A binder for this site on a bacterial EF-hand domain-containing protein had to cover a long, mostly helical surface whose chemistry changed from turn to turn. Exposed leucines and methionines lay among acidic, basic and small polar side chains, so covering the greasy patches risked stripping water from groups that needed hydrogen-bond partners. All structures and outcomes described here were computed, and none was measured.

Target sequence: MLNATTRTVFDVITDFLATEPSPQEIIDFYMPDDLQARLDELLDKNGEGEITFSEREELQEFLNADQMFSMLKTKMKLKLKRSADESE

Starting binder sequence: SPPVKKAKYLTGELLKLMERLDKIVENAGKGPTPEEIEEELKEINEEMGKLVSQVLEFLKKKPTKPVKQLVREMLRKQNFYKNQ

A model of the two together, with the target as the first chain:
């Protein structure tokens, strides 16, 4: 029941995407500092064997989000490259 | 140690896929068709998903202290960390 954070990485990403960011804004996106600190905390707990099941699911969200953004940023870079070619 | 060696392998394979993504962007418009690019992106995404699942399964079974640093360094090269 209890969440360790007031917002999830999923919440932050979906809120960001709902602002309809430009391709360059997506490429320049990085997690806010509080979520970066939470990820460090989860990795510390995992390294010491103290992580709970719920916290391990949270860590999974971070890793899945990183995979998604790797692909999303690549697609945005391709989009910008096609736009530059078409303007020529 | 075996857990550190496994973590280095998994994170290393993920970083190789990131290099393939970079090369797709570099080579776009210079040979591969849009369909070939899309197919390679799908292939890379599938492989990334498999490796991410293996990292998560490894973390469930072997919670060792050095794994944190390897995963953090992997994420710094991808998306979540801005260099200070």
């Amino acid at each position: 029941m209890l969440n360790a954070t007031t917002r999830t990485v999923f919440d932050v990403i979906t809120d960001f995407l709902a602002t309809e960011p430009s391709p360059q804004e997506i490429i320049d996106f990085y997690m806010p500092d509080d979520l970066q600190a939470r990820l460090d905390e989860l990795l510390d707990k995992n390294g010491e064997g103290e992580i709970t099941f719920s916290e391990r699911e949270e860590l999974q969200e971070f890793l899945n989000a990183d995979q998604m953004f790797s692909m999303l940023k690549t697609k945005m870079k391709l989009k910008l490259k096609r736009s530059a070619d078409e303007s020529e | 140690s075996p857990p550190v060696k496994k973590a280095k392998y998994l994170t290393g394979e993920l970083l190789k896929l990131m290099e393939r993504l970079d090369k797709i962007v570099e080579n776009a418009g210079k040979g591969p068709t849009p369909e070939e690019i899309e197919e390679e992106l799908k292939e890379i995404n599938e492989e990334m998903g498999k490796l991410v699942s293996q990292v998560l399964e490894f973390l469930k079974k072997k919670p060792t202290k050095p794994v944190k640093q390897l995963v953090r360094e992997m994420l710094r090269k991808q998306n979540f960390y801005k260099n200070q």

The binder was an 84-residue minibinder with three helices and a C-terminal loop. Each variant was compared with the baseline, the best design up to that point. Residues below belong to the binder unless assigned to the target.

V25→L was disfavored by the calculation. The valine, in helix 1, had rested against target K77 and L78 and made a backbone hydrogen bond to target K81. Leucine reached target T74 as well, but both it and E26 lost their backbone bonds to that lysine at target position 81. The longer side chain may have nudged the helix end out of position.

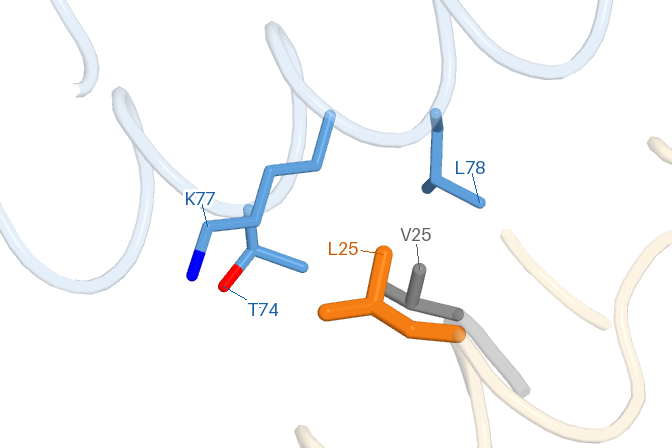
V25→L beside target T74, K77 and L78, with the old side chain gray, the new one orange and target residues blue. Dashes in these pictures mark polar contacts in a single prediction; the text goes by what most predictions agree on, which may be fewer bonds.

L14→Y raised the predicted affinity and became the baseline. Leucine at this helix 1 position had made no lasting contact, whereas tyrosine hydrogen-bonded to target D66 and the backbone of target Q67. Carrying a hydroxyl far enough to reach these polar groups plausibly helped in this background.

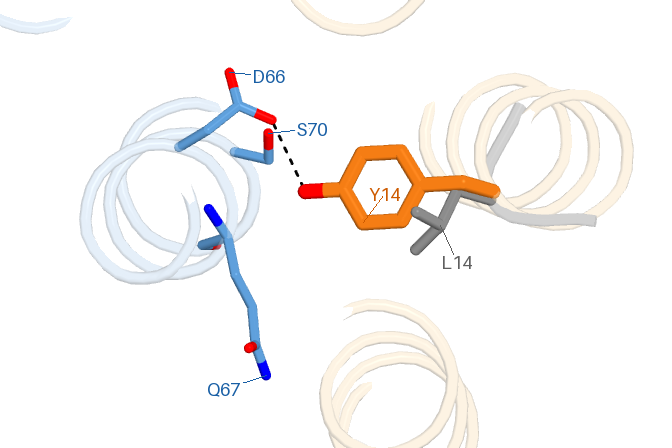
L14→Y with target D66, Q67 and S70.

Y81→W left the prediction about level, so tyrosine stayed. Both rings, in the C-terminal loop, lay against target Q36 and L39, but tryptophan lacked the hydrogen bond to target D40. Either that bond was worth little or the larger ring compensated for it.

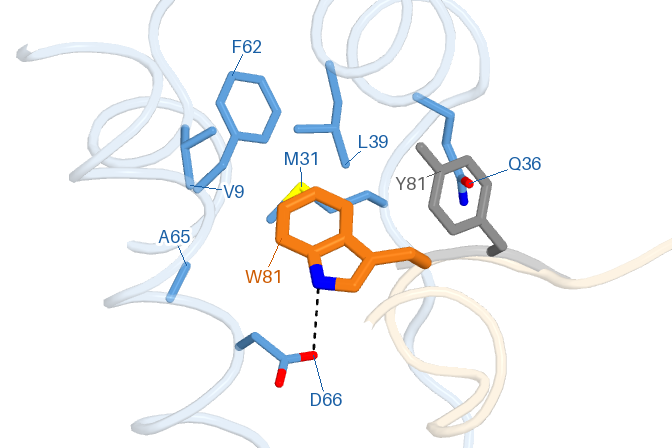
Y81→W among target M31, Q36, L39, F62 and D66.

A28→Q made no appreciable difference in silico and was set aside. Alanine, in the loop after helix 1, had touched only target K81. Glutamine added contacts with target L78 and R82, including a hydrogen bond to the arginine, but ordering a flexible side chain may have cost as much as it returned.

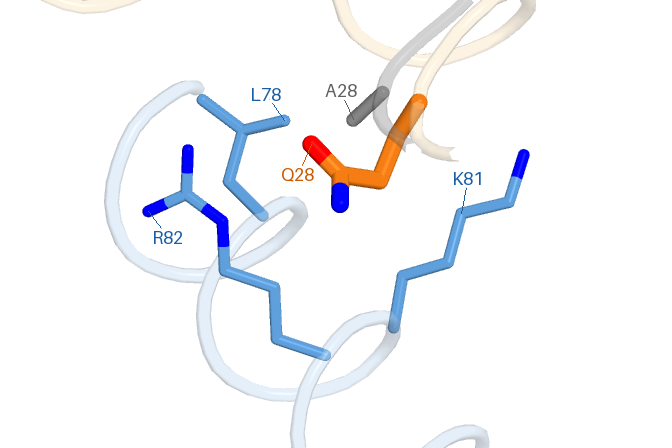
A28→Q near target L78, K81 and R82.

L21→F underperformed the baseline in silico. The ring met the same target residues as the helix 1 leucine had: S70, M71 and T74. Elsewhere, M48 gained contact with target S70, while Y14 lost its bond to the backbone of target Q67. This suggested that extra bulk in an already filled space disturbed the neighbors.

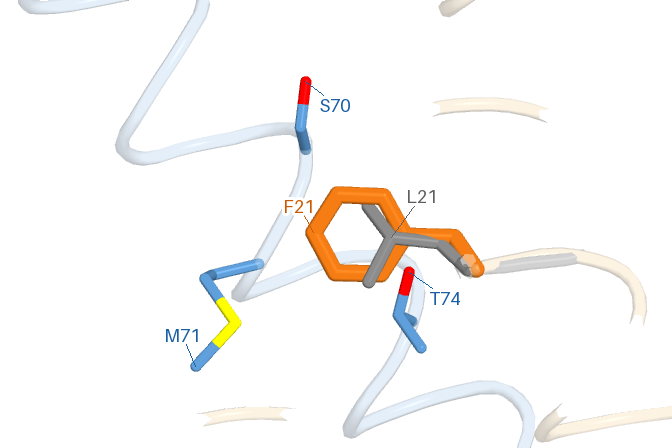
L21→F against target S70, M71 and T74.

E26→D was neutral in the calculation and was not kept. This helix 1 residue bonded to target K81 through its backbone, an interaction that survived the shorter side chain. M18 lost contact with target S70 at no evident cost.

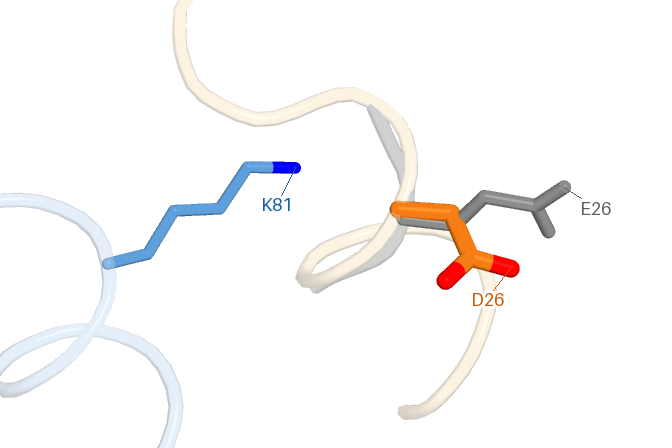
E26→D beside target K81.

M18→N was favored by the calculation and carried forward. Methionine in helix 1 had simply leaned on target S70, whereas asparagine hydrogen-bonded to it. A compact polar group probably suited the serine better than a long hydrophobic chain did. L56 also picked up a contact with target L59.

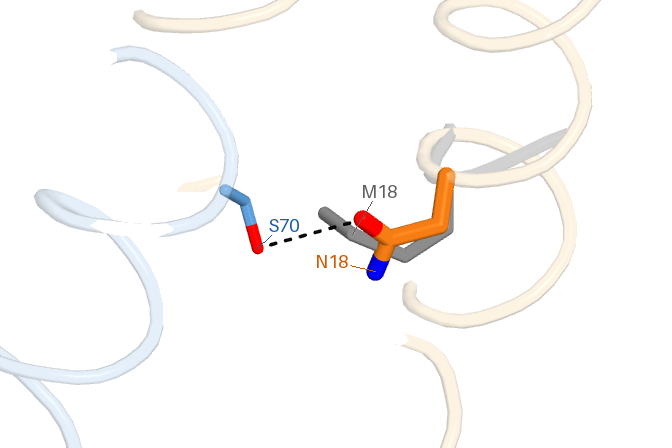
M18→N beside target S70.

With N45→I and K60→E together in helix 2, predicted affinity fell. Isoleucine kept the backbone bond to target Q67 and the contact with target M71, but replaced asparagine's side-chain bond to the glutamine with simple packing. Glutamate formed a salt bridge with target R56, which lysine had only rested against. The lost hydrogen bond was a plausible cause, although neither substitution was tested alone.

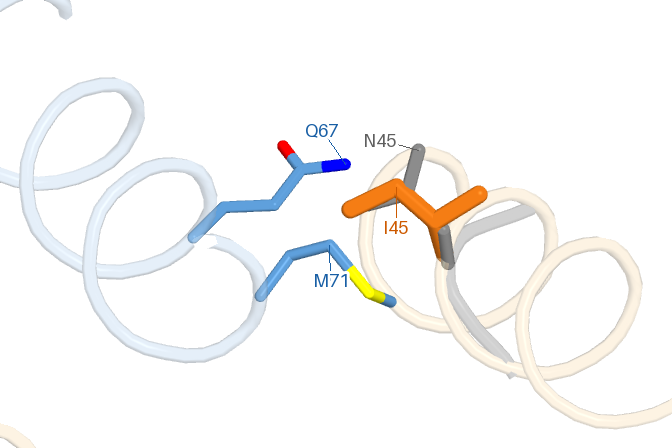
N45→I with target Q67 and M71.

P34→E performed about as well as the baseline in silico and was not adopted. Proline, early in helix 2, had no persistent partner, while glutamate formed a salt bridge with target R82. Such pairs at an interface edge often yield little, since water already solvates both charges well.

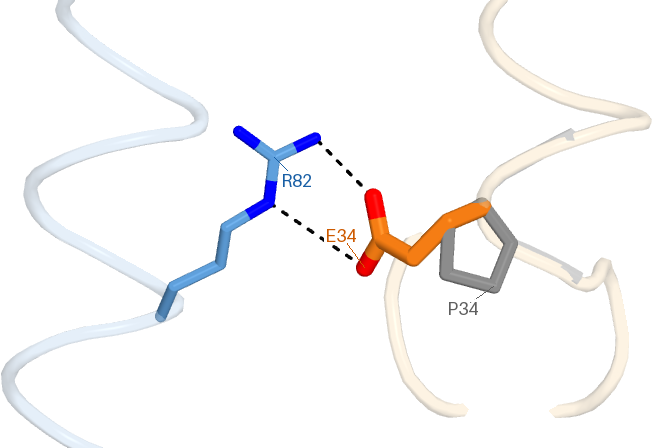
P34→E near target R82.

The pair V52→I and M74→Y was disfavored by the calculation. In helix 2, isoleucine kept valine's contact with target L63 and added target Q67. In helix 3, tyrosine only grazed the same leucine, against which methionine had been seated. Hydrogen bonds from Y14 to the target Q67 backbone and from N18 to target S70 disappeared. Crowding seemed likely, but could not be assigned to either substitution.

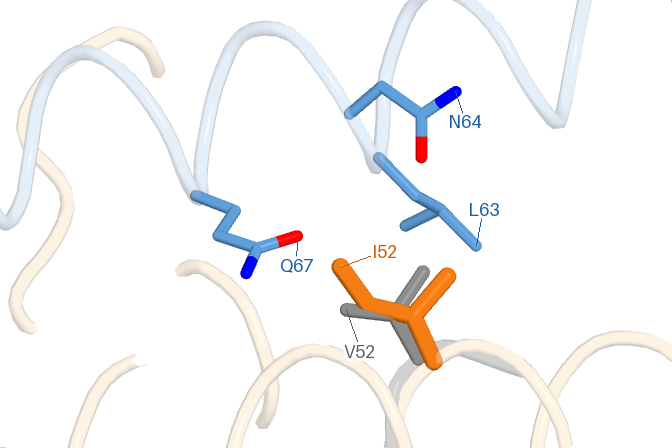
V52→I with target L63, N64 and Q67.

Y14→I lowered the predicted affinity. Isoleucine found no stable partner, and the tyrosine's bonds to target D66 and Q67 were gone. Contacts also shifted along helices 2 and 3, so the decline could have reflected the missing bonds, a β-branched residue sitting poorly in the helix, or both.

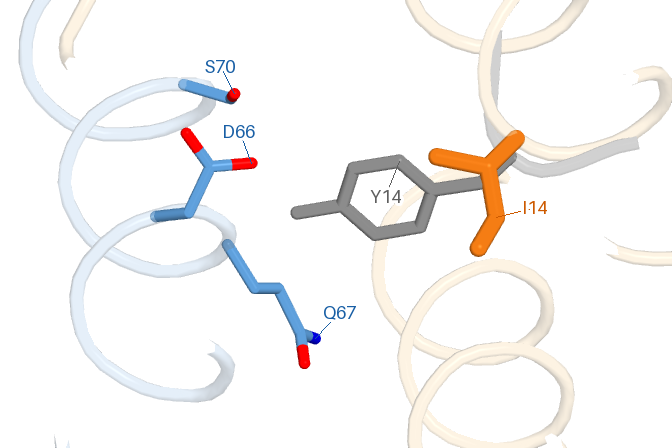
Y14→I with target D66, Q67 and S70.

K62→H with K68→S outperformed the baseline in silico, and both were retained. K68, in helix 3, had lain across target D40, L43 and D44, forming a salt bridge with the last. Serine instead hydrogen-bonded to target N46 and the backbone of target G47. In the preceding loop, histidine just brushed target N46, where lysine had made no steady contact. Farther away, D22 gained a salt bridge with target K77. The small serine may have allowed closer seating, though the two contributions were not separated.

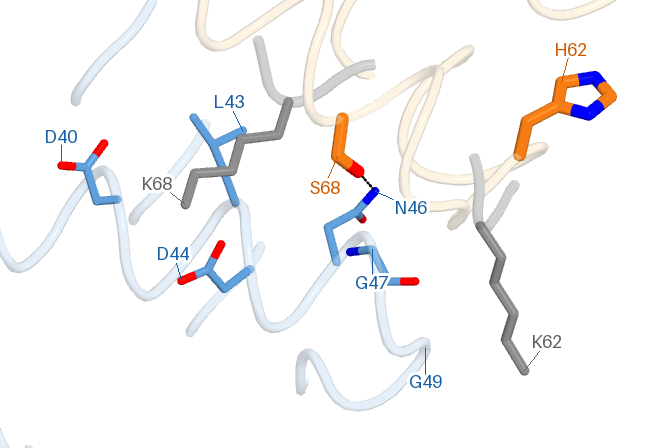
K68→S and K62→H with target D40, L43, D44, N46 and G47.

L56→V left predicted affinity essentially unchanged, and leucine remained. It had spanned target L59, Q60 and L63 from helix 2, while valine reached only the glutamine. V55 also lost touch with target L63, but L75 gained it, perhaps offsetting the losses.

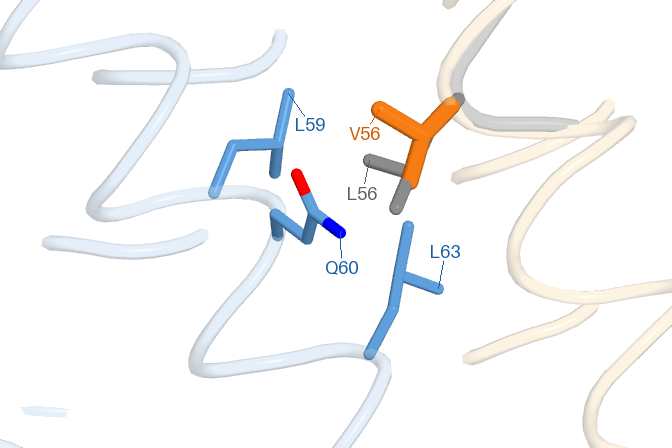
L56→V facing target L59, Q60 and L63.

The calculation showed no preference for Q78→N, which was not carried on. The shorter amide in the C-terminal loop preserved the hydrogen bonds to target D66 and S70. Salt bridges from D22 to target K77 and from R76 to target D40 dropped out, as did the bond from N79 to target K73, without an apparent penalty.

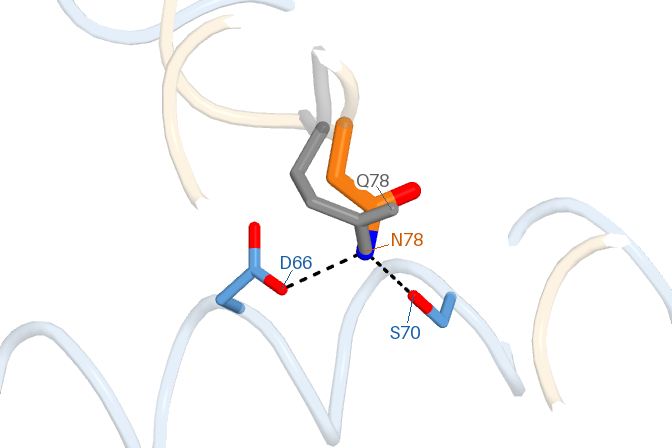
Q78→N with target D66 and S70.

N18→D roughly matched the baseline in silico, so asparagine stayed. Aspartate kept the hydrogen bond to target S70, consistent with a short polar side chain mattering more than its charge. In the C-terminal loop, Y81 gained contacts while N79 lost some of its bonds to target D66.

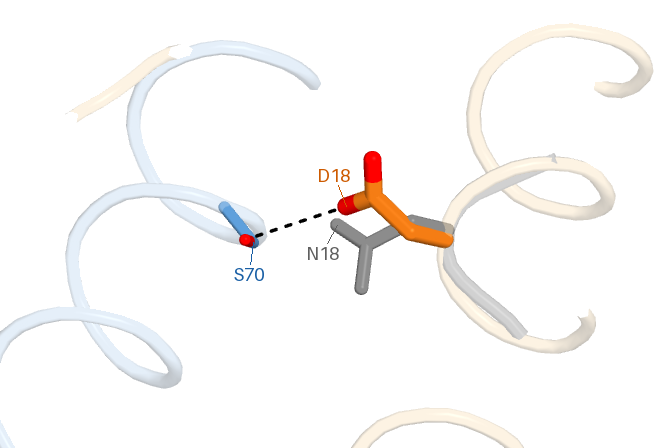
N18→D beside target S70.

When Y14→D was combined with K82→I, predicted affinity fell sharply. Y14 had bonded to target D66 and Q67, and K82 had rested on target Y30, but the variant could not be placed reliably, leaving no new contacts to interpret. Repulsion between the new aspartate and target D66 was conceivable, as was disruption of the C-terminal loop.

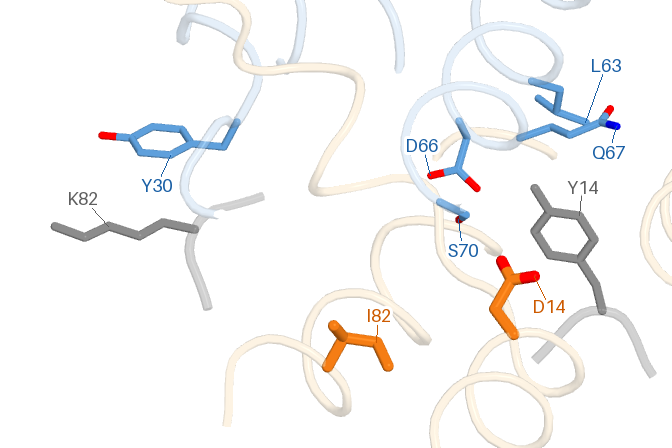
Y14→D and K82→I laid onto the earlier design's pose, with target Y30, L63, D66, Q67 and S70.

Y14→L came out about even in the calculation, and tyrosine was retained. Leucine again made no lasting contact, giving up the bonds to target D66 and Q67. Tyrosine's earlier advantage therefore seemed to depend on the surrounding design. Lost hydrogen bonds alone might not explain the isoleucine result either, since leucine suits a helix better and was tested here on a different baseline.

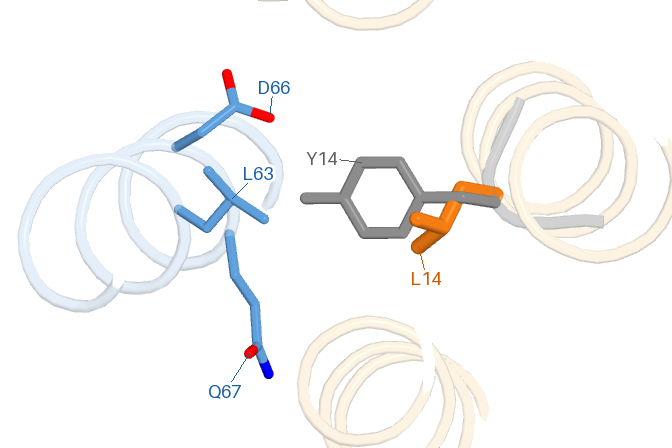
Y14→L with target L63, D66 and Q67.

L56→F had little effect on predicted affinity and was not taken up. The ring kept leucine's contacts with target Q60 and L63 and exchanged target L59 for target R56. Together with the valine variant, this suggested room for hydrophobic side chains of quite different sizes.

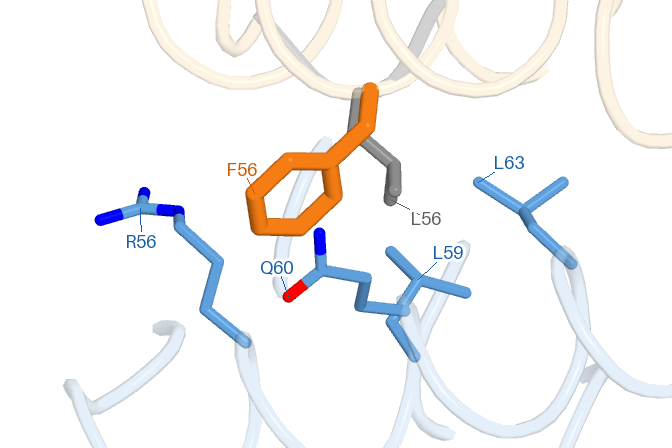
L56→F facing target R56, L59, Q60 and L63.

The best design overall carried L14→Y, M18→N, K62→H and K68→S. The calculation favored it over the start by a wide margin, and its interface was predicted with confidence.

Final binder sequence: SPPVKKAKYLTGEYLKLNERLDKIVENAGKGPTPEEIEEELKEINEEMGKLVSQVLEFLKKHPTKPVSQLVREMLRKQNFYKNQ

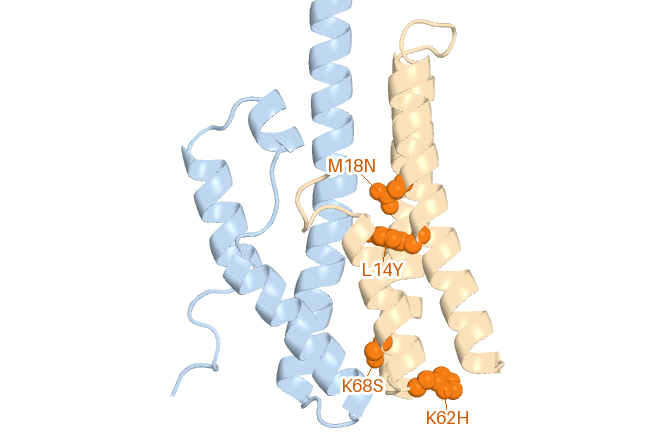
The final complex, with the target pale blue, the binder pale orange and side chains that differ from the start as orange spheres.

The predictions favored a binder that laid moderately sized hydrophobic residues along the target's helices: L21, I24, V25 and L41 over the target patch around M71, T74 and L78, V52 and V55 on target L63, and V71 and L75 on target L43 and L39. In the C-terminal loop, N79 bonded to target D66, S70 and K73, while F80 nestled against target M31 and F62. Most of these positions were never varied, so their roles rested on the modelled structure alone.

Among the tested positions, the calculation preferred a short polar residue at 18 facing target S70, and serine at 68 near target N46 and G47 in combination with histidine at 62. Tyrosine suited position 14, although leucine matched it in the final background. Either amide served at 78, and position 56 accepted varied hydrophobic shapes.

The predictions argued against extra bulk at 21 and 25 and against isoleucine at 14. They also disfavored the pairs V52→I with M74→Y, N45→I with K60→E and, most strongly, Y14→D with K82→I. New bonds to target R82 at the rim brought no predicted gain, and the favored pattern was close, uncrowded packing with polar partners for the target's polar groups within the interface.